# Side-chain edits in a minibinder against an archaeal adenylyltransferase

A proline at the start of a target helix lay in the middle of the binding site, ringed by hydrophobic side chains of an 82-residue minibinder. The target was nicotinamide-nucleotide adenylyltransferase from Archaeoglobus fulgidus. All structures and binding outcomes described here were computed predictions, and none was measured in an experiment.

Target sequence: MRAFFVGRFQPYHLGHHEVVKNVLQKVDELIIGIGSAQESHSLENPFTAGERVLMIDRAVDEIKRELGIDKKVYIIPLEDIYRNSLWVAHVCSMVPPFDVVYTNNPLVYRLFKEAGFKVMHTKMYNRNEYHGTEIRRKMLEGEDWEKYVPESVAEIIKEIDGIKRLRDISGRDF

Starting binder sequence: QKYKDPETLVDMLEDLAEKYLKEKEGITDEEFSKVDDKTLSGLAKKFLDYAQDQGMIEYFEKPLFDADFMLFFFSFRREDIQ

Computed backbone of the complex, before any changes:
């Protein structure tokens, strides 16, 4: 059984991590789609698709070590097409075939359900801190953001100087 | 041009729903997690009107901006809020 899970991952955070961990215990293979793959270097989308691929890859390695599993995970960038009526067909053309969709997004849920897929609602266990917008705000304002992402993700963000990137973007004239 | 990807669009709706529930209905997250289906349906219809007044309809392909979708959106939100 192969599952599909999509998000922007700006950045991949502990809310996403719990979903991925739970899904990997239920399926043989997982496709992680990176939505809005064309977006980077903006306040709402600071990280490139390549940087997000690396973050997710390292986070998945953490899960595999923690659970003692060796399941195949595909990490596939997906550019926006800005036509939600066509979006499911777009996804299906870009990723391997899958049997089930896991999502906490009601529009993604509805679009795949209308296309005849099996869709599972995933709860995003949170205290508002497991929300990309809030984590990015903490990065900008110098608050403790590291505890809301996996350790390997925090290391990557620091290695690429991601906090400085985000602050520079916020201070620029456009 | 105006249409958004599914995640951006739902993020916009979630921000608007938080504002609506807190400021217009005076409902806390805890109270919202416990509303029955009849109350949820009523809130979804009111939220549809509120979202339309806030200009959200321009971001949807028209068949999706309706009371059924708002009820579905609220049912996800109710289930996800602790």
């Amino acid at each position: 059984m192969r599952a599909f899970f999509v998000g922007r991952f700006q950045p991949y955070h502990l809310g996403h991590h719990e979903v991925v961990k739970n899904v990997l215990q239920k399926v043989d293979e997982l496709i992680i789609g990176i939505g809005s793959a064309q977006e980077s270097h903006s306040l709402e989308n600071p990280f490139t698709a390549g940087e997000r691929v690396l973050m997710i890859d390292r986070a998945v390695d953490e899960i595999k070590r923690e659970l003692g599993i060796d399941k195949k995970v595909y990490i596939i960038p997906l550019e926006d097409i800005y036509r939600n009526s066509l979006w499911v067909a777009h996804v299906c053309s870009m990723v391997p075939p899958f049997d089930v969709v896991y999502t906490n997004n009601p529009l993604v849920y509805r679009l795949f359900k209308e296309a005849g897929f099996k869709v599972m609602h995933t709860k995003m266990y949170n205290r508002n801190e497991y929300h990309g917008t809030e984590i990015r705000r903490k990065m900008l304002e110098g608050e403790d953001w590291e505890k809301y992402v996996p350790e390997s993700v925090a290391e990557i963000i620091k290695e690429i100087d991601g906090i400085k990137r985000l602050r520079d973007i916020s201070g620029r004239d456009f | 041009q105006k249409y958004k990807d599914p995640e951006t669009l739902v993020d916009m709706l979630e921000d608007l729903a938080e504002k609506y529930l807190k400021e217009k209905e005076g409902i806390t997250d805890e109270e919202f997690s416990k509303v029955d289906d009849k109350t949820l349906s009523g809130l979804a219809k009111k939220f549809l009107d509120y979202a339309q007044d806030q200009g959200m309809i321009e971001y949807f392909e028209k068949p999706l901006f309706d009371a059924d979708f708002m009820l579905f959106f609220f049912s996800f939100r109710r289930e996800d809020i602790q």

That proline, target Pro106, met binder Val10 from helix 1 and Phe69, Phe73 and Phe76 from helix 4. Around it, target Arg8, Arg83 and Arg110 paired with acidic binder residues. Each variant was made from, and compared with, the working design, meaning the best design up to that point.

## Helix 1 and the far end of helix 4

Pro6Tyr+Thr8Gln changed the start of helix 1, where binder Pro6 nestled among target Asn84, Trp87, Leu107 and Val108 and made a backbone hydrogen bond to Asn105. Binder Thr8 only grazed target Arg8. Predicted affinity was far lower, and the variant could not be placed reliably. Tyrosine probably fit poorly in the space around a compact proline, although the edits were not separated.

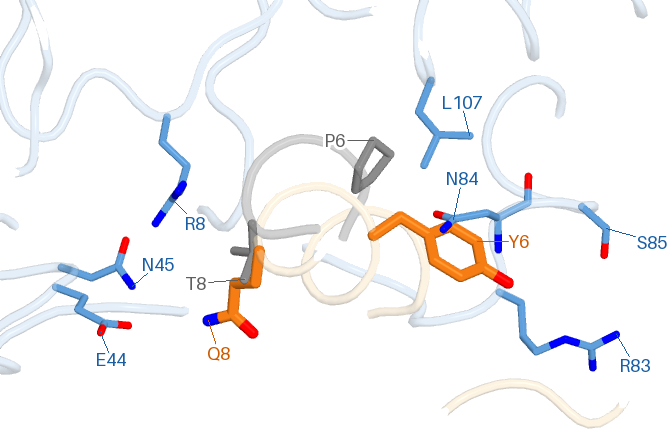
Pro6Tyr+Thr8Gln overlaid on the working design's pose near target Arg8, Asn84 and Leu107, with old side chains gray, new ones orange and target residues blue. Dashes in these pictures mark polar contacts in a single prediction; only those that persist from model to model count as bonds in the text.

Glu7Lys+Asp11Glu altered two helix 1 residues that formed salt bridges with target Arg8. Glu7 also touched target Gly7 and hydrogen-bonded to the Arg8 backbone. The variant had much lower predicted affinity and no dependable binding mode. Placing a positive lysine beside the arginine was the likelier cause, but the longer acid at position 11 may have contributed.

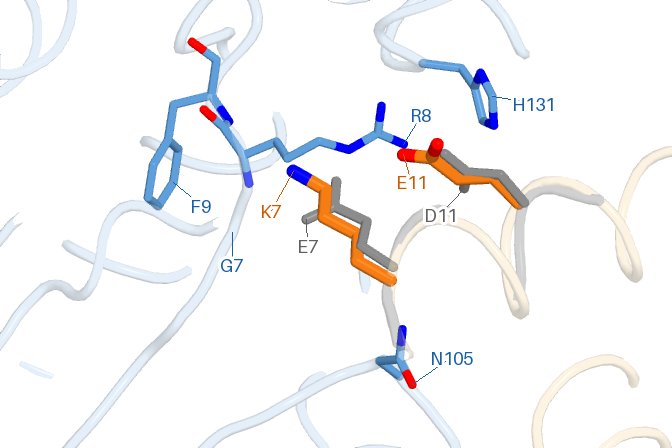
Glu7Lys+Asp11Glu superimposed on the working design's pose beside target Gly7, Arg8 and His131.

At the end of helix 4, Asp80Pro replaced a binder residue that hydrogen-bonded to target His121. Predicted affinity was lower. The proline made no lasting contact, and neighboring Glu79 lost its packing against His121. Proline has neither a carboxylate nor a backbone amide hydrogen, so it may have both removed a contact and disturbed the helix end.

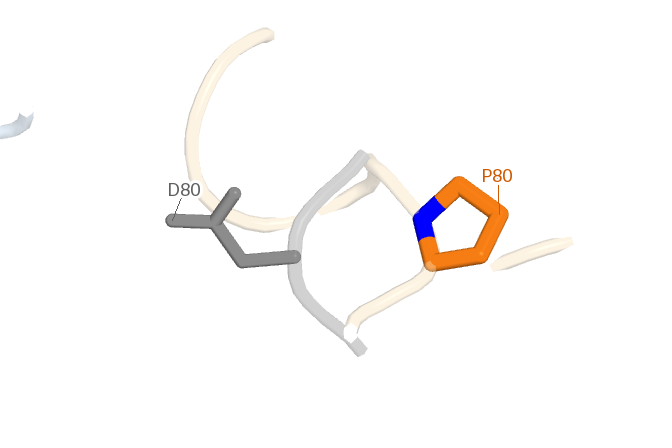
Asp80Pro, with the earlier binder overlaid on the variant's pose.

Val10Ile added a carbon to a helix 1 side chain resting on target Asn105 and Pro106. Predicted affinity was essentially unchanged, and valine stayed. Isoleucine kept both contacts and also reached Leu107, which suggested room for a slightly larger branched residue but little benefit from filling it.

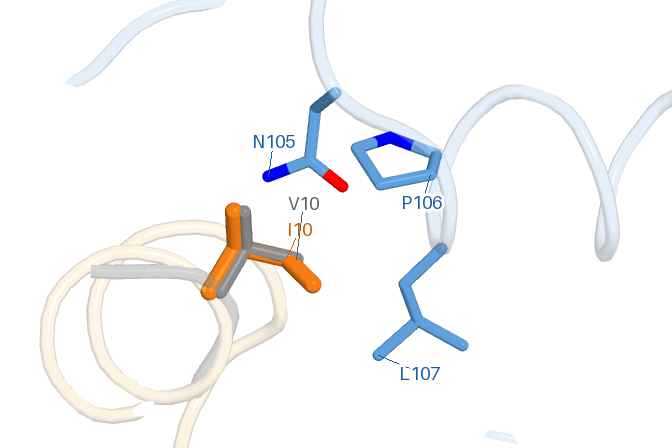
Val10Ile beside target Asn105, Pro106 and Leu107.

Glu14Lys+Phe76Ile involved both helices. Binder Glu14 had marginal contact with target His131, whereas Phe76 lay across target Asn104, Asn105, Pro106, Tyr109 and His121. The pair gave far lower predicted affinity, with no trustworthy pose to inspect. Either added positive charge near an arginine-rich site or loss of the broad ring could have been responsible.

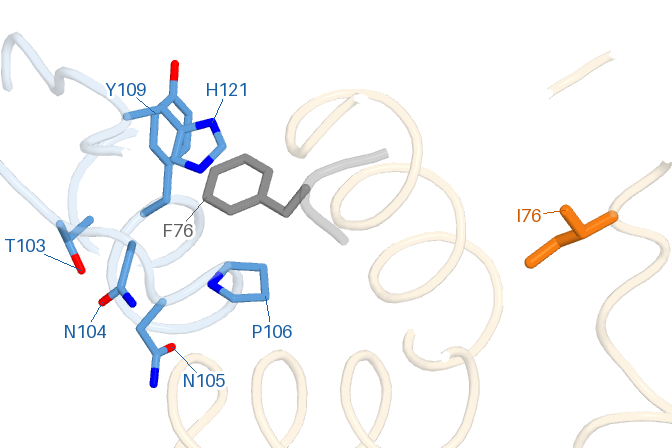
Phe76Ile overlaid on the working design's pose among target Asn104, Pro106, Tyr109 and His121.

## The Glu61 loop and the patch between Pro106 and His121

Glu61Tyr replaced a binder loop residue that formed a salt bridge with target Arg83 and hydrogen bonds to the Asn84 and Ser85 backbone and the Ser85 side chain. Predicted affinity remained about level, and the edit was not kept. The tyrosine touched only Ser85. Meanwhile, binder Tyr3 shifted from target Arg83 to target Asp80 and Tyr82, and binder Asp5 lost its like-charge contact with that aspartate. These shifts may have offset the lost polar bonds.

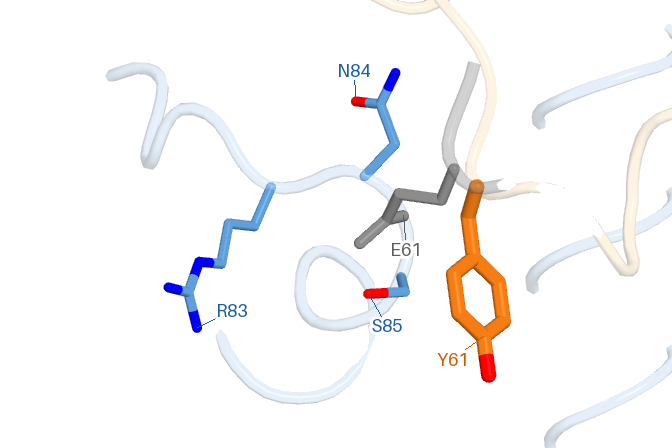
Glu61Tyr next to target Arg83, Asn84 and Ser85.

Asp5Glu+Phe76Tyr lengthened the binder loop acid near target Asp80 and added a hydroxyl to the ring lying between target Pro106 and His121. Predicted affinity was much lower, and no reliable complex emerged. A longer acid might have increased repulsion, or the hydroxyl might have been hard to accommodate in this background; the variant could not distinguish the two.

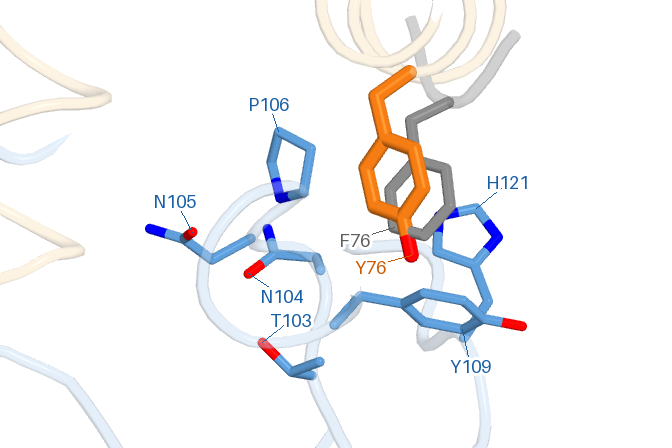
Phe76Tyr with target Thr103, Asn104, Pro106, Tyr109 and His121.

Phe76Leu+Ile81Leu exchanged the same ring for an aliphatic side chain and altered a helix 4 residue that had no persistent target contact. Predicted affinity was higher, and this variant became the working design. Leu76 touched only target Pro106 and His121, while Leu81 remained off the interface. Elsewhere, binder Tyr3 left Arg83 for Tyr82 and a hydrogen bond to target Asp80, and Pro6 lost contact with target Trp87. The local contacts did not explain the gain, and neither edit could be credited alone.

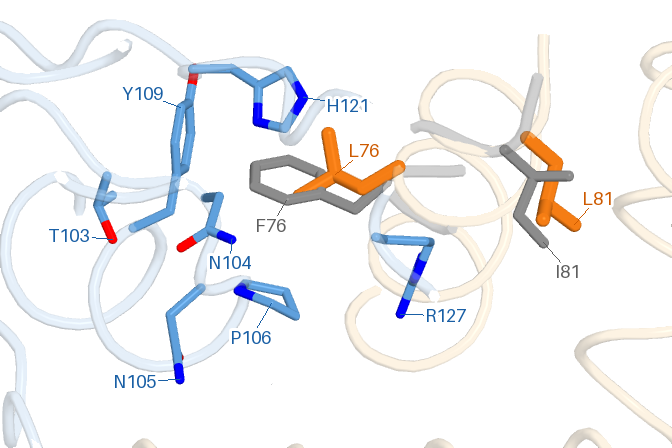
Phe76Leu+Ile81Leu with target Pro106, Tyr109, His121 and Arg127.

In the new working design, binder Asp80 formed a salt bridge with target Arg127, and Asp80Glu extended it by one methylene. The result was lower predicted affinity. Glutamate held no stable contact, binder Glu61 lost some contacts with target Arg83 and Asn84, and binder Leu64 came away from Arg110. Negative charge alone was apparently insufficient if the side chain did not settle against the target.

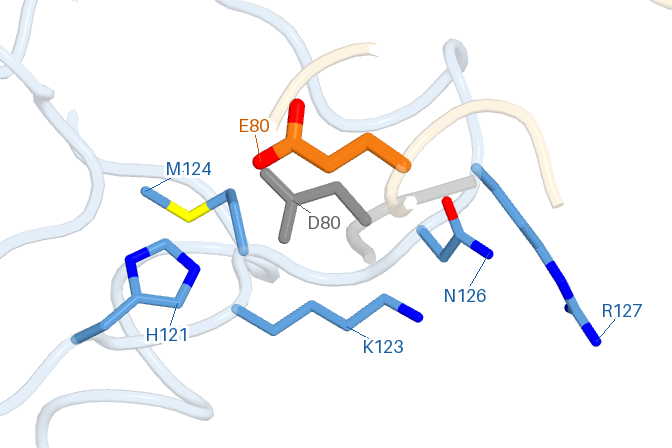
Binder Asp80Glu near target His121, Lys123 and Arg127.

Leu76Tyr put an aromatic ring where leucine touched target Pro106 and His121. Predicted affinity hardly moved, so leucine was retained. Tyrosine spread onto Asn104, Asn105 and Tyr109 and hydrogen-bonded to the Thr103 backbone, while binder Leu64 lost contact with Arg110. This tolerance pointed toward Asp5Glu as the liability in Asp5Glu+Phe76Tyr, although the backgrounds differed.

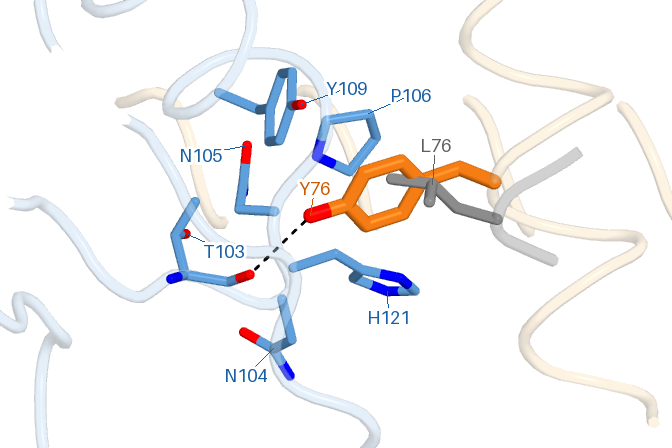
Leu76Tyr among target Thr103, Asn104, Asn105, Pro106, Tyr109 and His121.

## The polar rim and the binder's amino terminus

Asp66Trp placed a large, neutral ring at a binder loop position that had formed a salt bridge with target Arg110. Far lower predicted affinity followed, and the binder's placement became uncertain. Loss of the charge pair, the bulk of the indole or both probably disrupted this edge of the interface.

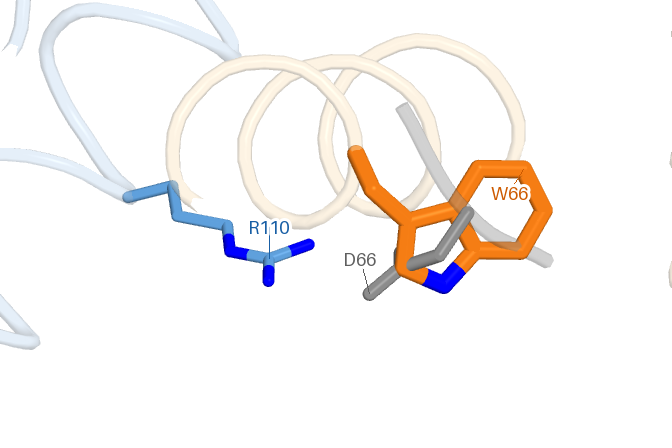
Asp66Trp overlaid on the working design's pose beside target Arg110.

Glu79Ser shortened a helix 4 residue that only brushed target His121 and Lys123. The variant matched the working design closely in predicted affinity and was not carried forward. Serine made no consistent contact, suggesting that the glutamate's glancing interactions had contributed little.

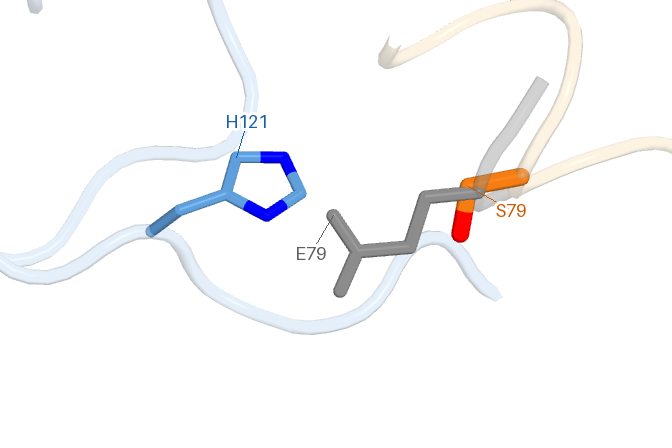
Glu79Ser near target His121.

Pro6Ser+Asp68Glu changed the binder proline seated against target Asn84, Leu107 and Val108, together with a helix 4 acid at the fringe of Arg110. Predicted affinity was far lower, with no well-defined pose. Both variants lacking Pro6 had thus fared badly, consistent with a need for its rigid, nonpolar ring, though each carried a second edit.

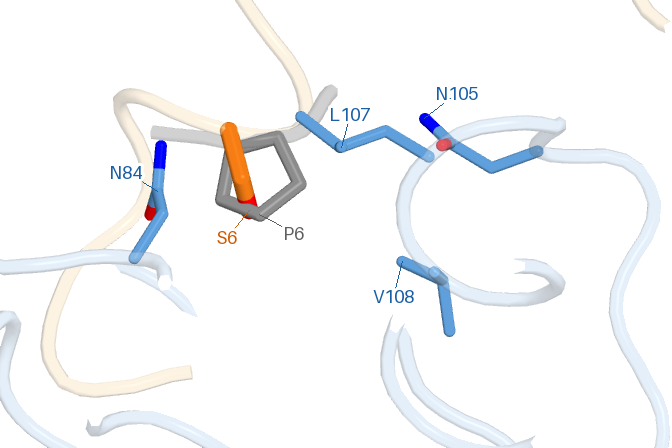
Pro6Ser superimposed on the working design's pose among target Asn84, Asn105, Leu107 and Val108.

Tyr3Arg replaced a binder loop tyrosine that hydrogen-bonded to target Asp80 and lay against that residue, Tyr82 and Asn84. This single edit left predicted affinity much lower. Arginine merely skimmed Tyr82 and formed no salt bridge with the aspartate, while binder Lys4 and Pro6 lost their contacts with Asn84. The aromatic ring probably helped hold the whole amino-terminal segment against this target loop.

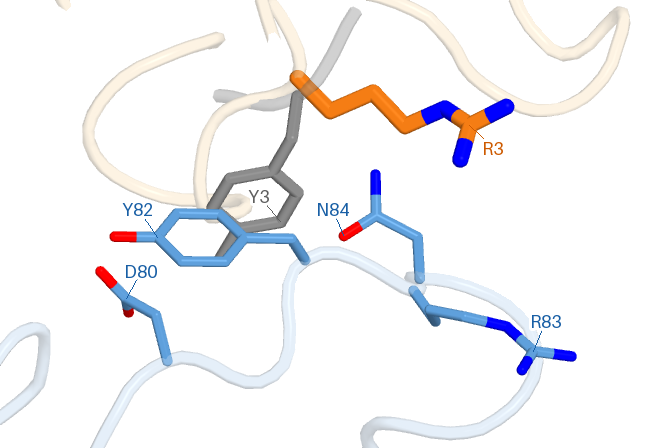
Tyr3Arg beside target Asp80, Tyr82, Arg83 and Asn84.

## The target-facing side of helix 4

Asp80Trp removed the binder carboxylate that paired with target Arg127. Predicted affinity was about the same, and aspartate was kept. Tryptophan still lay against Arg127, although the salt bridge was gone, as was one between binder Asp5 and target Arg8. Taken with the proline and glutamate variants, this suggested that staying in contact mattered more than charge at position 80.

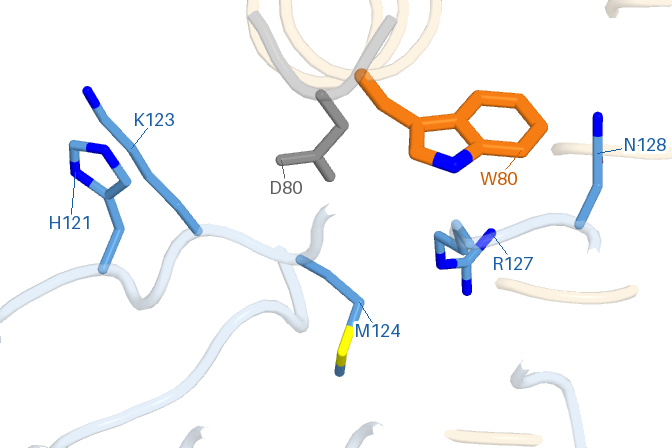
Binder Asp80Trp near target Lys123, Met124 and Arg127.

Leu76Ile moved the branch point of the side chain touching target Pro106 and His121. No appreciable change in predicted affinity resulted, and leucine stayed. Isoleucine contacted only Pro106, the partner common to every residue modelled at this position. Its acceptability made Glu14Lys the stronger suspect in Glu14Lys+Phe76Ile, again across different backgrounds.

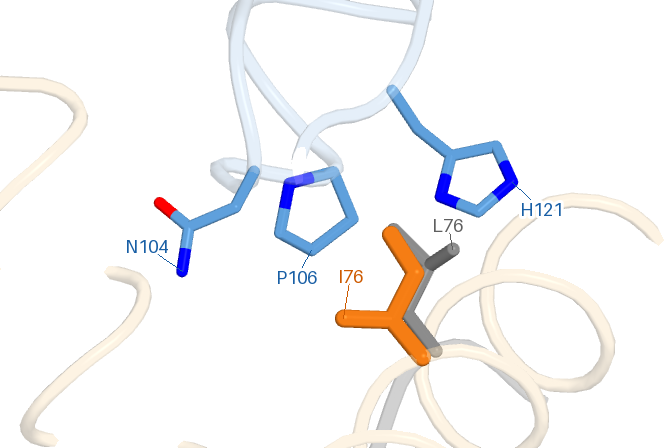
Leu76Ile with target Asn104, Pro106 and His121.

One helical turn away, Phe72Ile replaced a ring that rested on target Pro106 and Tyr109. Predicted affinity was higher, and the edit entered the working design. Isoleucine kept both contacts and added Arg110. Binder Leu76 now reached Tyr109, Glu79 reached His121 and Glu7 reached Gly7, although Pro6 lost Asn84. The smaller side chain may have let helix 4 sit more closely against the target helix.

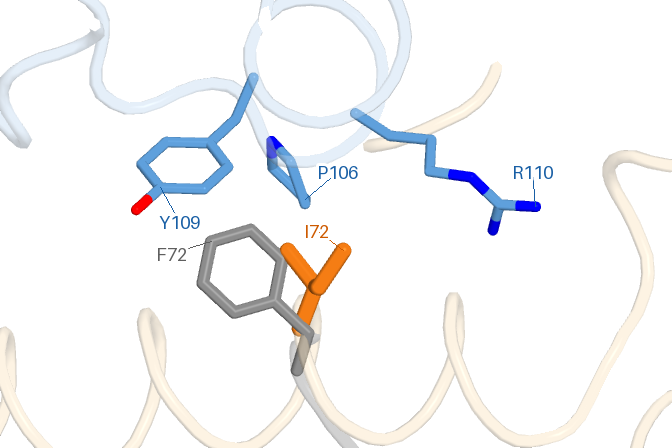
Phe72Ile against target Pro106, Tyr109 and Arg110.

Gln1Met+Leu76Phe changed the binder's first residue, which had no regular target contact, and restored the ring where leucine touched target Pro106, Tyr109 and His121. The pair gave higher predicted affinity and was adopted. Phe76 additionally covered Asn104 and Asn105, Met1 lightly touched target Tyr82 and Arg83, and Pro6 regained Asn84. Phenylalanine may have fit better beside Ile72 than beside the original Phe72, but a contribution from methionine could not be excluded.

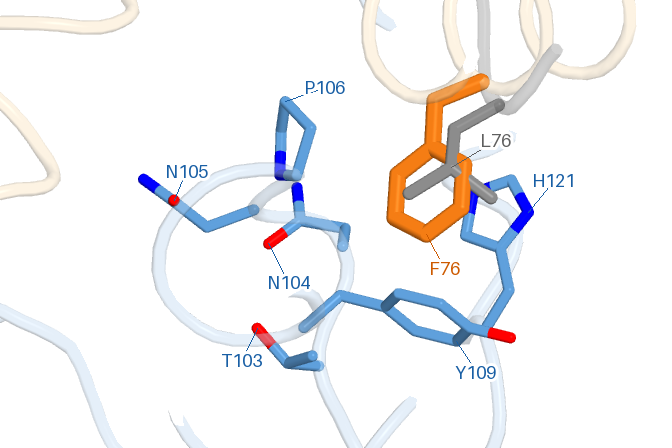
Leu76Phe among target Asn104, Asn105, Pro106, Tyr109 and His121.

## The whole interface

The last variant was the best overall. It differed from the start by Gln1Met+Phe72Ile+Ile81Leu and had far higher predicted affinity, with a well-defined modelled interface.

Final binder sequence: MKYKDPETLVDMLEDLAEKYLKEKEGITDEEFSKVDDKTLSGLAKKFLDYAQDQGMIEYFEKPLFDADFMLIFFSFRREDLQ

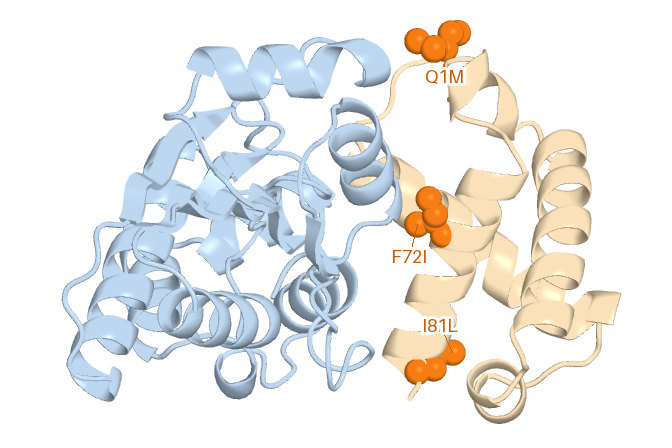
The final complex, with the target pale blue, the binder pale orange and side chains that differ from the start shown as orange spheres.

The predictions favored a hydrophobic cluster around target Pro106, supplied by binder Val10, Phe69, Ile72, Phe73 and Phe76. Isoleucine was preferred to phenylalanine at position 72. Position 76 accepted both aliphatic and aromatic side chains, with phenylalanine in the best combination. At the amino terminus, the predictions favored tyrosine at position 3 against target Asp80 and Tyr82, and probably a compact proline at position 6 against Leu107 and Val108.

Around this core, the favored design set acids opposite target arginines: Glu7 with Arg8, Glu14 with Arg127 and Asp66 with Arg110. Binder positions 61 and 79 were more forgiving, and position 80 accepted aspartate or tryptophan. The predictions argued against arginine at binder position 3, tryptophan at 66, and proline or glutamate at 80. Less certainly, because the evidence came from paired edits, they also argued against replacing Pro6, lengthening Asp5, or putting lysine at position 7 or 14.